Fitting an antibody to a charged helix and its neighbouring loops

The site on this Holliday junction resolvase poses a mixed chemical problem. A helix displays positive and negative side chains among hydrophobic ones, while nearby loops offer proline rings and exposed backbone. An antibody Fv has to accommodate the charges and cover the nonpolar patches without stranding polar groups.

Target sequence: MIKLILPIEPVAQARPRARRFGKGIRLYDPPKTATFKKQLRALATEMYHDAPVEGEIYLKVAFYRKIQKSISKKEHDRRASGAHRPIVKADLSNYLKSFEDALNGVLWKDDAMIVHEEIDKYYSDKPRIEVEIYAKETYEVRSMTNVD

Starting antibody: VH: EVQLQQSGPELVQPGASVKISCKTSGYDFTRSLIHWVKQSHGKSLEWIGGILVRDDDTSYKQSFKDKATLTVDKSSSTAYMELNSLTSEDSAVYYCATPLFAYWGQGTLVTVSA VL: DILLTQSPAILSVSPGERVSFSCRASQSISYYLHWFQQRINGSPRLLIEYDSTLASGIPSRFSGSGSGTDFTLTINSVESEDIADYYCQQVQYNPLTFGSGTKLEIK

Predicted structure:
């Protein structure tokens, strides 16, 4: 089992832009998405020193987005505690998409090998991404022991 | 143990170029990023840029885009910074560091003669 | 670029005293701030990462706190080996930037 806490504010996958390259069209990420992916890759590379994981991959990820400052103290405290979770953009699937794309060749050889995902989004005063990666045999032991 | 060993001091003439090396060990260089930092005598630290080794992807502080060139040699686990068109304002100690800044090279003194 | 202002420029204390270093950011950087120690003729040494997490091998007398724009490094009981310059660094926005530094002197 691999566990990483990546101290970076989550950025959801934005719609790719198009530009001309010779005779064709290439898709590319907008600046915010592109910068996030580079920074995330750098953090993960320093924290994870082994080969990218191969085989059946079981993934658990939690995205912690910042808490807006323009809300009441009471609402802030509810968000910080996890009592109120994000129900606005960005979509959880878009957080996951940018995350998985950025970490190809770093944490996993190819995100196509991910066969199971548990994903959540939260608010926090410490925006970050928490990830757990299990191999099949390790995940099966975890599920049998009911340690959640 | 992660170690970053930098090349020795350089004494150079104005207008010349210098290439500083940063050899890494105890760390998977091919999947890392190396930061470069300048410290002029008696002054604070200034981030120059970084290079993501796997992709040869560079990021520079705007003021260094025409001054510094970051490269890597994966076969020798060595990062390089070349400084061009040197002036006395480039006289400083230059450091390399890992992405989280937990490990730093020993520094390379560059002195540009008047 | 994010300006980090450290004050005062020099702190002069006696051994065993508690000392606090101030770092202020020109805009919010959440908790994405590091603290470094640099002894004379030495390389920077990471003390505190991400506001309050003690770096590996750093004595427990060092601690960090704050968020947003105001950050504090504290040495609970200063020792003679703590004579150094201290820098904060923000890591949320490119270009990465360092503070102006505070020199710690022991009386």
């Amino acid at each position: 089992m691999i566990k990483l806490i990546l101290p970076i504010e989550p950025v959801a996958q934005a719609r790719p832009r198009a530009r001309r390259f010779g005779k064709g069209i290439r898709l590319y990420d907008p600046p915010k998405t592109a910068t996030f992916k580079k920074q995330l890759r750098a953090l993960a590379t320093e924290m994870y020193h082994d080969a990218p994981v191969e085989g059946e991959i079981y993934l658990k990820v939690a995205f912690y987005r910042k808490i807006q400052k323009s809300i009441s103290k009471k609402e802030h405290d509810r968000r910080a505690s996890g009592a109120h979770r994000p129900i606005v953009k960005a979509d959880l699937s878009n957080y996951l998409k940018s995350f998985e794309d950025a970490l190809n060749g770093v944490l996993w050889k190819d995100d196509a090998m991910i066969v199971h995902e548990e994903i959540d989004k939260y608010y926090s005063d410490k925006p970050r991404i928490e990830v757990e990666i299990y191999a099949k045999e390790t995940y099966e032991v975890r599920s049998m022991t009911n340690v959640d | 143990e992660v170690q970053l060993q930098q090349s020795g001091p350089e004494l150079v003439q104005p207008g010349a170029s210098v290439k500083i090396s940063c050899k890494t060990s105890g760390y998977d260089f091919t999947r890392s990023l190396i930061h470069w930092v300048k410290q002029s005598h008696g002054k604070s630290l200034e981030w120059i840029g970084g290079i993501l080794v796997r992709d040869d992807d560079t990021s520079y502080k705007q003021s260094f885009k025409d001054k510094a060139t970051l490269t890597v040699d994966k076969s020798s686990s060595t990062a390089y910074m070349e400084l061009n068109s040197l002036t006395s304002e480039d006289s400083a100690v230059y450091y390399c560091a890992t992405p989280l800044f937990a490990y730093w090279g020993q520094g390379t003194l560059v002195t540009v003669s008047a | 670029d994010i300006l980090l202002t450290q004050s005062p420029a020099i702190l002069s204390v006696s051994p065993g005293e508690r000392v606090s270093f101030s770092c202020r950011a020109s805009q919010s950087i959440s908790y994405y701030l590091h603290w470094f120690q640099q002894r004379i003729n030495g390389s920077p040494r990471l003390l505190i990462e991400y506001d309050s997490t003690l770096a590996s091998g750093i004595p427990s007398r060092f601690s960090g706190s704050g968020s947003g724009t105001d950050f504090t490094l504290t040495i609970n009981s200063v020792e003679s080996e703590d004579i150094a310059d201290y820098y904060c660094q923000q890591v949320q926005y490119n270009p990465l930037t360092f503070g102006s530094g505070t020199k710690l002197e022991i009386k």

All structures and binding outcomes here come from computational prediction, not measurement. Numbering runs sequentially along each chain. Antibody residues are labelled heavy or light, and all others belong to the target. Each design is built on and compared with the working design, the best so far, which begins as the starting antibody.

Q: What does light Y31->M do in CDR-L1?

A: The swap is predicted to be deleterious. The tyrosine lies against K126 and P127 in a target loop and hydrogen-bonds to the P127 backbone. With methionine, no reliable binding arrangement emerges. A flexible chain may be a poor substitute for a flat ring with a polar tip, and the tyrosine stays.

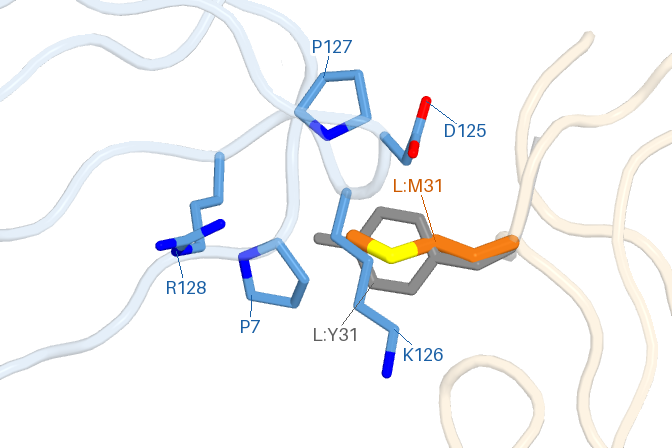
Light Y31->M is overlaid near K126 and P127, with the old side chain gray, the new one orange and target residues blue. The close-ups each come from a single predicted structure, whose polar contacts are dashed; the discussion ignores those that don't recur across predictions.

Q: How does the neighbouring light Y32->W fare?

A: It is inferior by the score and is dropped. This tyrosine covers P7 and I8 and hydrogen-bonds to the backbone of E9 and P127, bridging two target loops. The tryptophan design cannot be placed with confidence. Its larger ring may not fit here, and it lacks the hydroxyl.

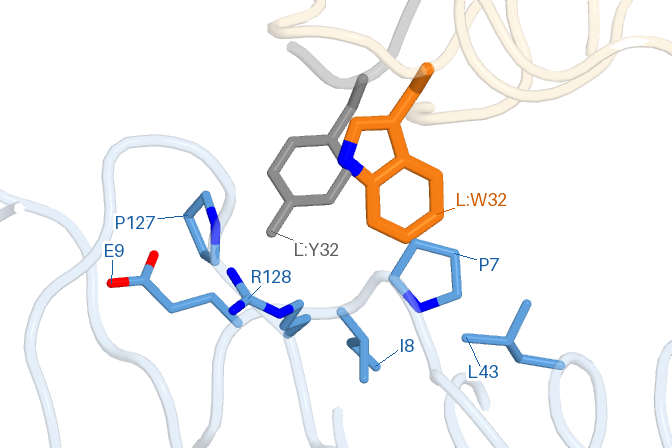
Light Y32->W is shown with P7, I8, E9 and P127.

Q: What about light Y31->Q?

A: The predicted effect is negative, so the working design stands. Glutamine can form hydrogen bonds, but it offers no ring to lay against K126 and P127, and the modelled complex becomes uncertain. Polarity alone seems insufficient.

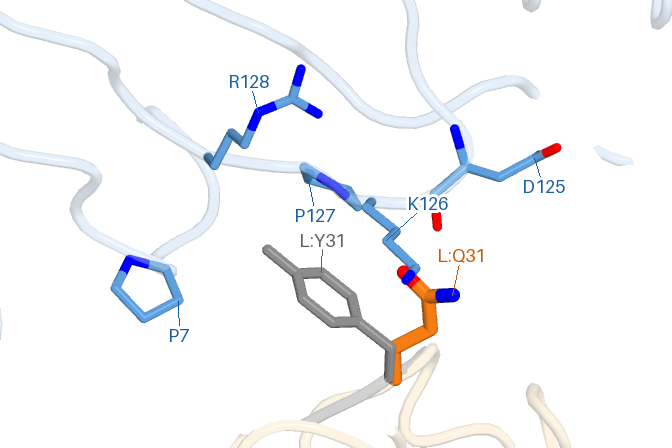
Light Y31->Q is overlaid beside K126 and P127.

Q: And light Y31->R?

A: Arginine is predicted to weaken binding and is set aside. No dependable pose replaces the tyrosine's contacts. A positive charge near K126 and R128 could be unwelcome, but neutral methionine and glutamine also do poorly, so the missing aromatic ring is the simpler inference.

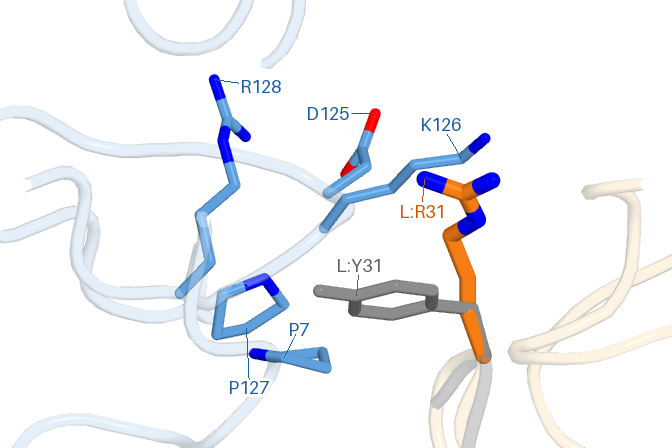
Light Y31->R is overlaid beside K126, P127 and R128.

Q: What happens with heavy D57->L in CDR-H2 plus heavy P99->D in CDR-H3?

A: The pair is predicted to be deleterious and is not kept. Heavy D57 forms a salt bridge with K38, and heavy P99 rests against E46, both on the target helix. Leucine cannot pair with a charge, while the new aspartate could repel E46. Either may be responsible, and the new pose is too uncertain to tell.

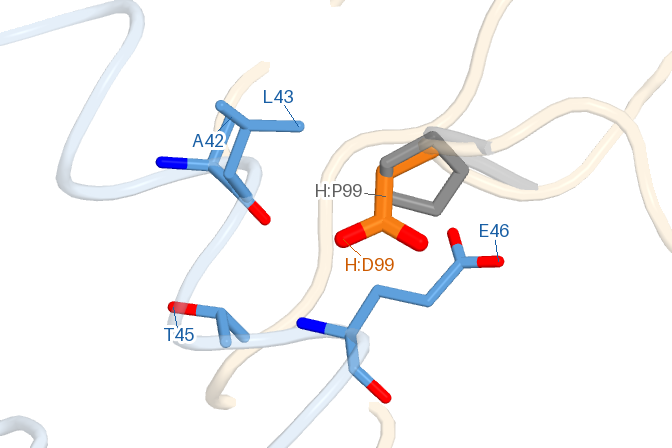
Heavy P99->D is overlaid near A42, T45 and E46.

Q: How does heavy R31->H in CDR-H1, combined with light Y32->L, compare?

A: It is superior by the score and becomes the working design. Heavy R31 hydrogen-bonds through its backbone to T45 and also to the backbone of D50 and V106. Histidine instead settles against H49, D50 and A51, while heavy L33 and heavy L52 meet T45. The light-chain leucine keeps contact with P7 but gives up I8 and the tyrosine's hydrogen bonds. A compact ring may suit the D50 loop, though this design cannot separate the swaps.

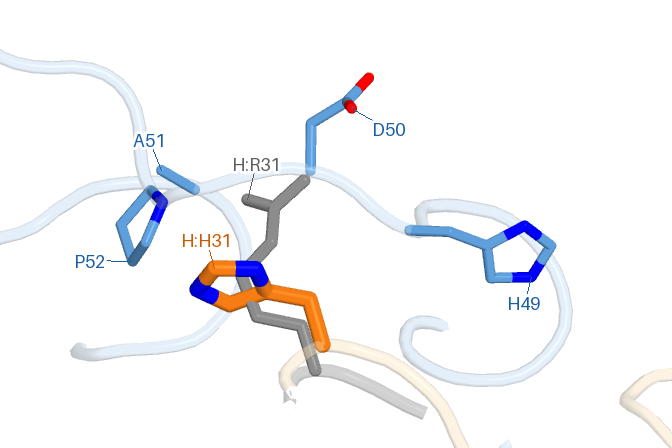
Heavy R31->H is overlaid beside H49, D50 and A51.

Q: What does heavy P99->R do?

A: The predicted effect is strongly positive, and the swap is carried forward. Proline touches E46 and H49, whereas arginine both lies against H49 and hydrogen-bonds to it. Heavy H31 leaves H49 and gains a hydrogen bond to the D50 backbone, and heavy L33 moves from T45 to A42. Arginine's reach and donor groups probably help. Its charge may also suit the acidic surroundings, although no salt bridge appears.

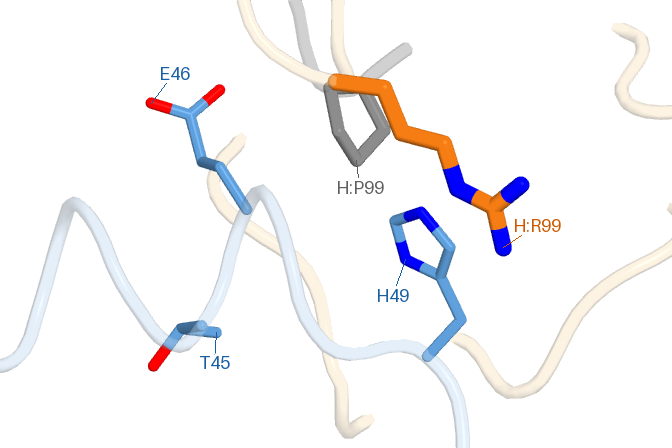
Heavy P99->R is shown with T45, E46 and H49.

Q: What follows from heavy R54->L in CDR-H2 with light Y31->W?

A: Together they are predicted to be neutral, and neither is adopted. Heavy R54 sits close to the like-charged R41, but it contacts G105 and V106 and hydrogen-bonds to the G105 backbone. Leucine removes the charge and only grazes these residues. Tryptophan retains the tyrosine's P7 and K126 contacts and its bond to the P127 backbone, trading packing on P127 for R128. This fits a preference for an aromatic ring, although the swaps could offset each other.

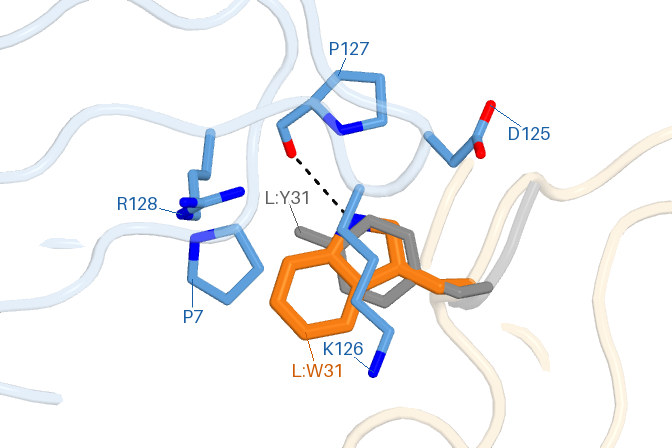
Light Y31->W is shown with P7, K126, P127 and R128.

Q: How do heavy L33->A in CDR-H1 and heavy S59->H in CDR-H2 perform?

A: This design is inferior by the score and is discarded. The leucine spans A42 and E46, while alanine reaches only E46, with heavy L52 now touching A42. The serine skims K38, and histidine finds no lasting partner. The bond from heavy H31 to D50 also disappears. Thinner coverage of the helix is a plausible cause, but neither swap is tested alone.

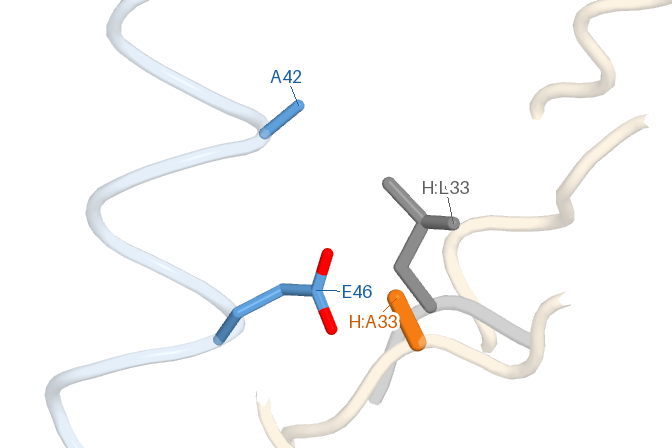
Heavy L33->A is shown with A42 and E46.

Q: What is the effect of heavy T58->N in CDR-H2?

A: It is predicted to be neutral, leaving the working design unchanged. Threonine and asparagine both merely brush K38, so exchanging these small polar side chains probably matters little. Heavy R54 loses its V106 contact at no evident cost.

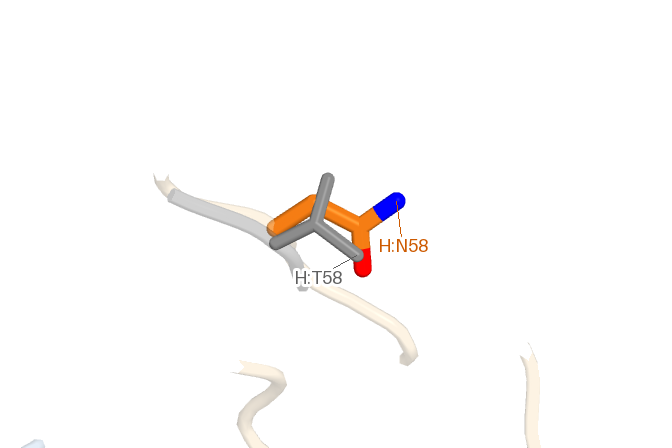
Heavy T58->N is shown with no target residue close enough to draw.

Q: What about light S30->H in CDR-L1?

A: The swap is predicted to weaken binding and is not retained. Serine hardly reaches D125 and P127, whereas histidine hydrogen-bonds to the D125 backbone and leans on P127. Heavy T58 and heavy S59 also gain hydrogen bonds to K38. These added contacts do not explain the decline.

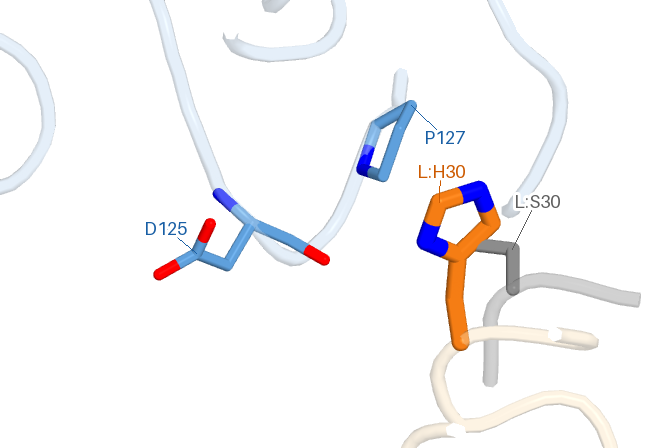
Light S30->H is shown with D125 and P127.

Q: How does heavy S32->D in CDR-H1 with heavy L100->F in CDR-H3 turn out?

A: The predicted effect is strongly negative, and both swaps are dropped. Aspartate, like serine, scarcely meets T45. Heavy L100 nestles against L43, E46 and M47. Phenylalanine keeps the E46 contact and backbone hydrogen bond but loses L43 and M47, the latter now touched by light Y50. Heavy H31 also loses its D50 bond. The rigid ring may fit this hydrophobic patch badly, or the added acid may disturb its own loop.

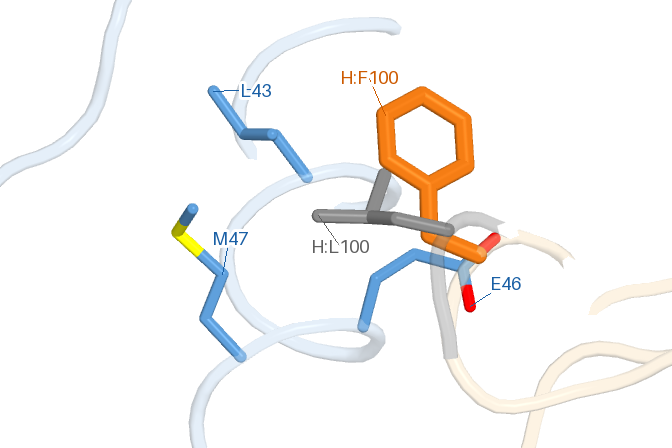
Heavy L100->F is shown with L43, E46 and M47.

Q: And heavy S32->R with light Y50->N in CDR-L2?

A: The combination is far inferior by the score, so the working design remains. Heavy S32 has only a glancing contact with T45, and light Y50 rests on P7. After the swaps, no trustworthy pose is found. Asparagine removes a ring from the proline, and heavy position 32 may tolerate charged or larger residues poorly, but their shares are unknown.

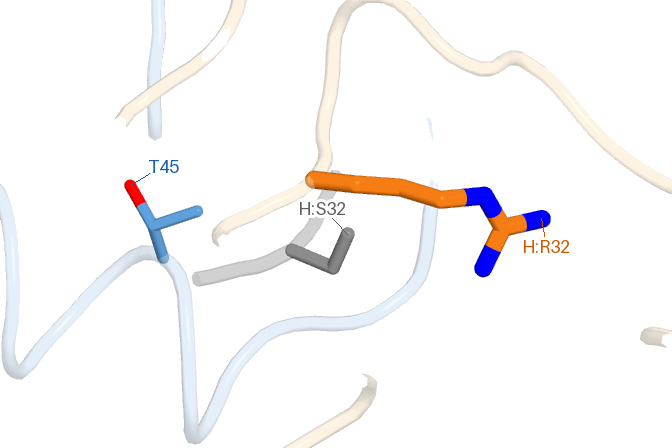
Heavy S32->R is shown with T45.

Q: What does light L32->Y do?

A: Restoring the tyrosine is predicted to be beneficial, and this becomes the working design. Leucine by now only skirts P7. Tyrosine covers P7 and I8 and again hydrogen-bonds to the backbone of E9 and P127, while heavy T58 and heavy S59 gain bonds to K38. Tyrosine seems to balance size and polarity better than leucine or tryptophan. The earlier paired gain therefore probably comes from heavy R31->H, although that swap is never isolated.

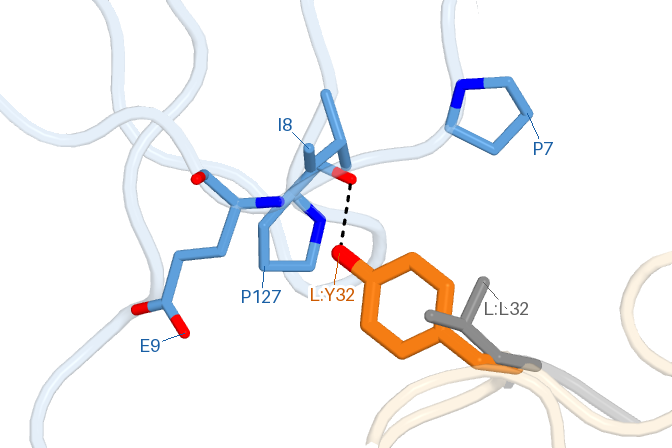
Light L32->Y is shown with P7, I8, E9 and P127.

That design is the best overall, far superior to the start by the score and with a confidently predicted interface. It differs only by heavy R31->H and heavy P99->R.

Final antibody: VH: EVQLQQSGPELVQPGASVKISCKTSGYDFTHSLIHWVKQSHGKSLEWIGGILVRDDDTSYKQSFKDKATLTVDKSSSTAYMELNSLTSEDSAVYYCATRLFAYWGQGTLVTVSA VL: DILLTQSPAILSVSPGERVSFSCRASQSISYYLHWFQQRINGSPRLLIEYDSTLASGIPSRFSGSGSGTDFTLTINSVESEDIADYYCQQVQYNPLTFGSGTKLEIK

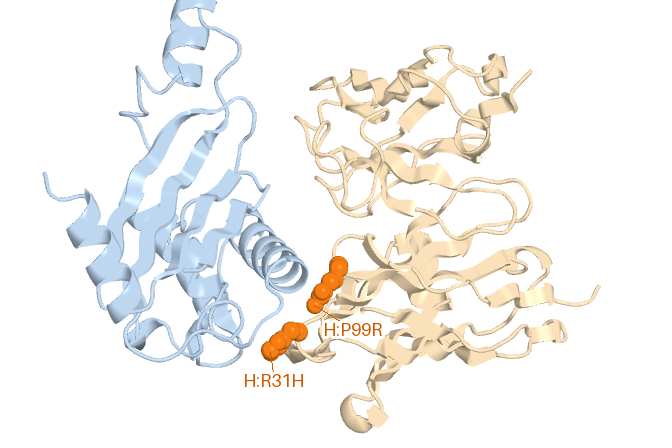
The final complex shows the target in pale blue, the antibody in pale orange and side chains that differ from the start as orange spheres.

Q: What does this target want from a binder?

A: On the light chain, the predictions favor aromatic rings against the proline-bearing loops. Light 32 does best with tyrosine, which combines packing with bonds to the target backbone. Light 31 favors tyrosine and may accept tryptophan, while light Y50 adds cover over P7.

On the heavy chain, arginine at 99, engaging H49, gives the largest predicted gain from a single swap. Histidine at heavy 31 accompanies an improvement, though it has no steady contact in the final model. Leucines at heavy 33, 52 and 100 cover the helix, and heavy H35 hydrogen-bonds to E46. Aspartates at heavy 55 and 57 pair with R41 and K38, and heavy R54 holds the G105 loop. Support for these helix and G105 contacts comes from the modelled structures and paired swaps, so it is less direct.

The predictions argue against methionine, glutamine or arginine at light 31, tryptophan or leucine at light 32, and histidine at light 30. More tentatively, they disfavor a charge at heavy 32, an acid at heavy 99, phenylalanine at heavy 100, and giving up heavy L33, heavy D57 or light Y50.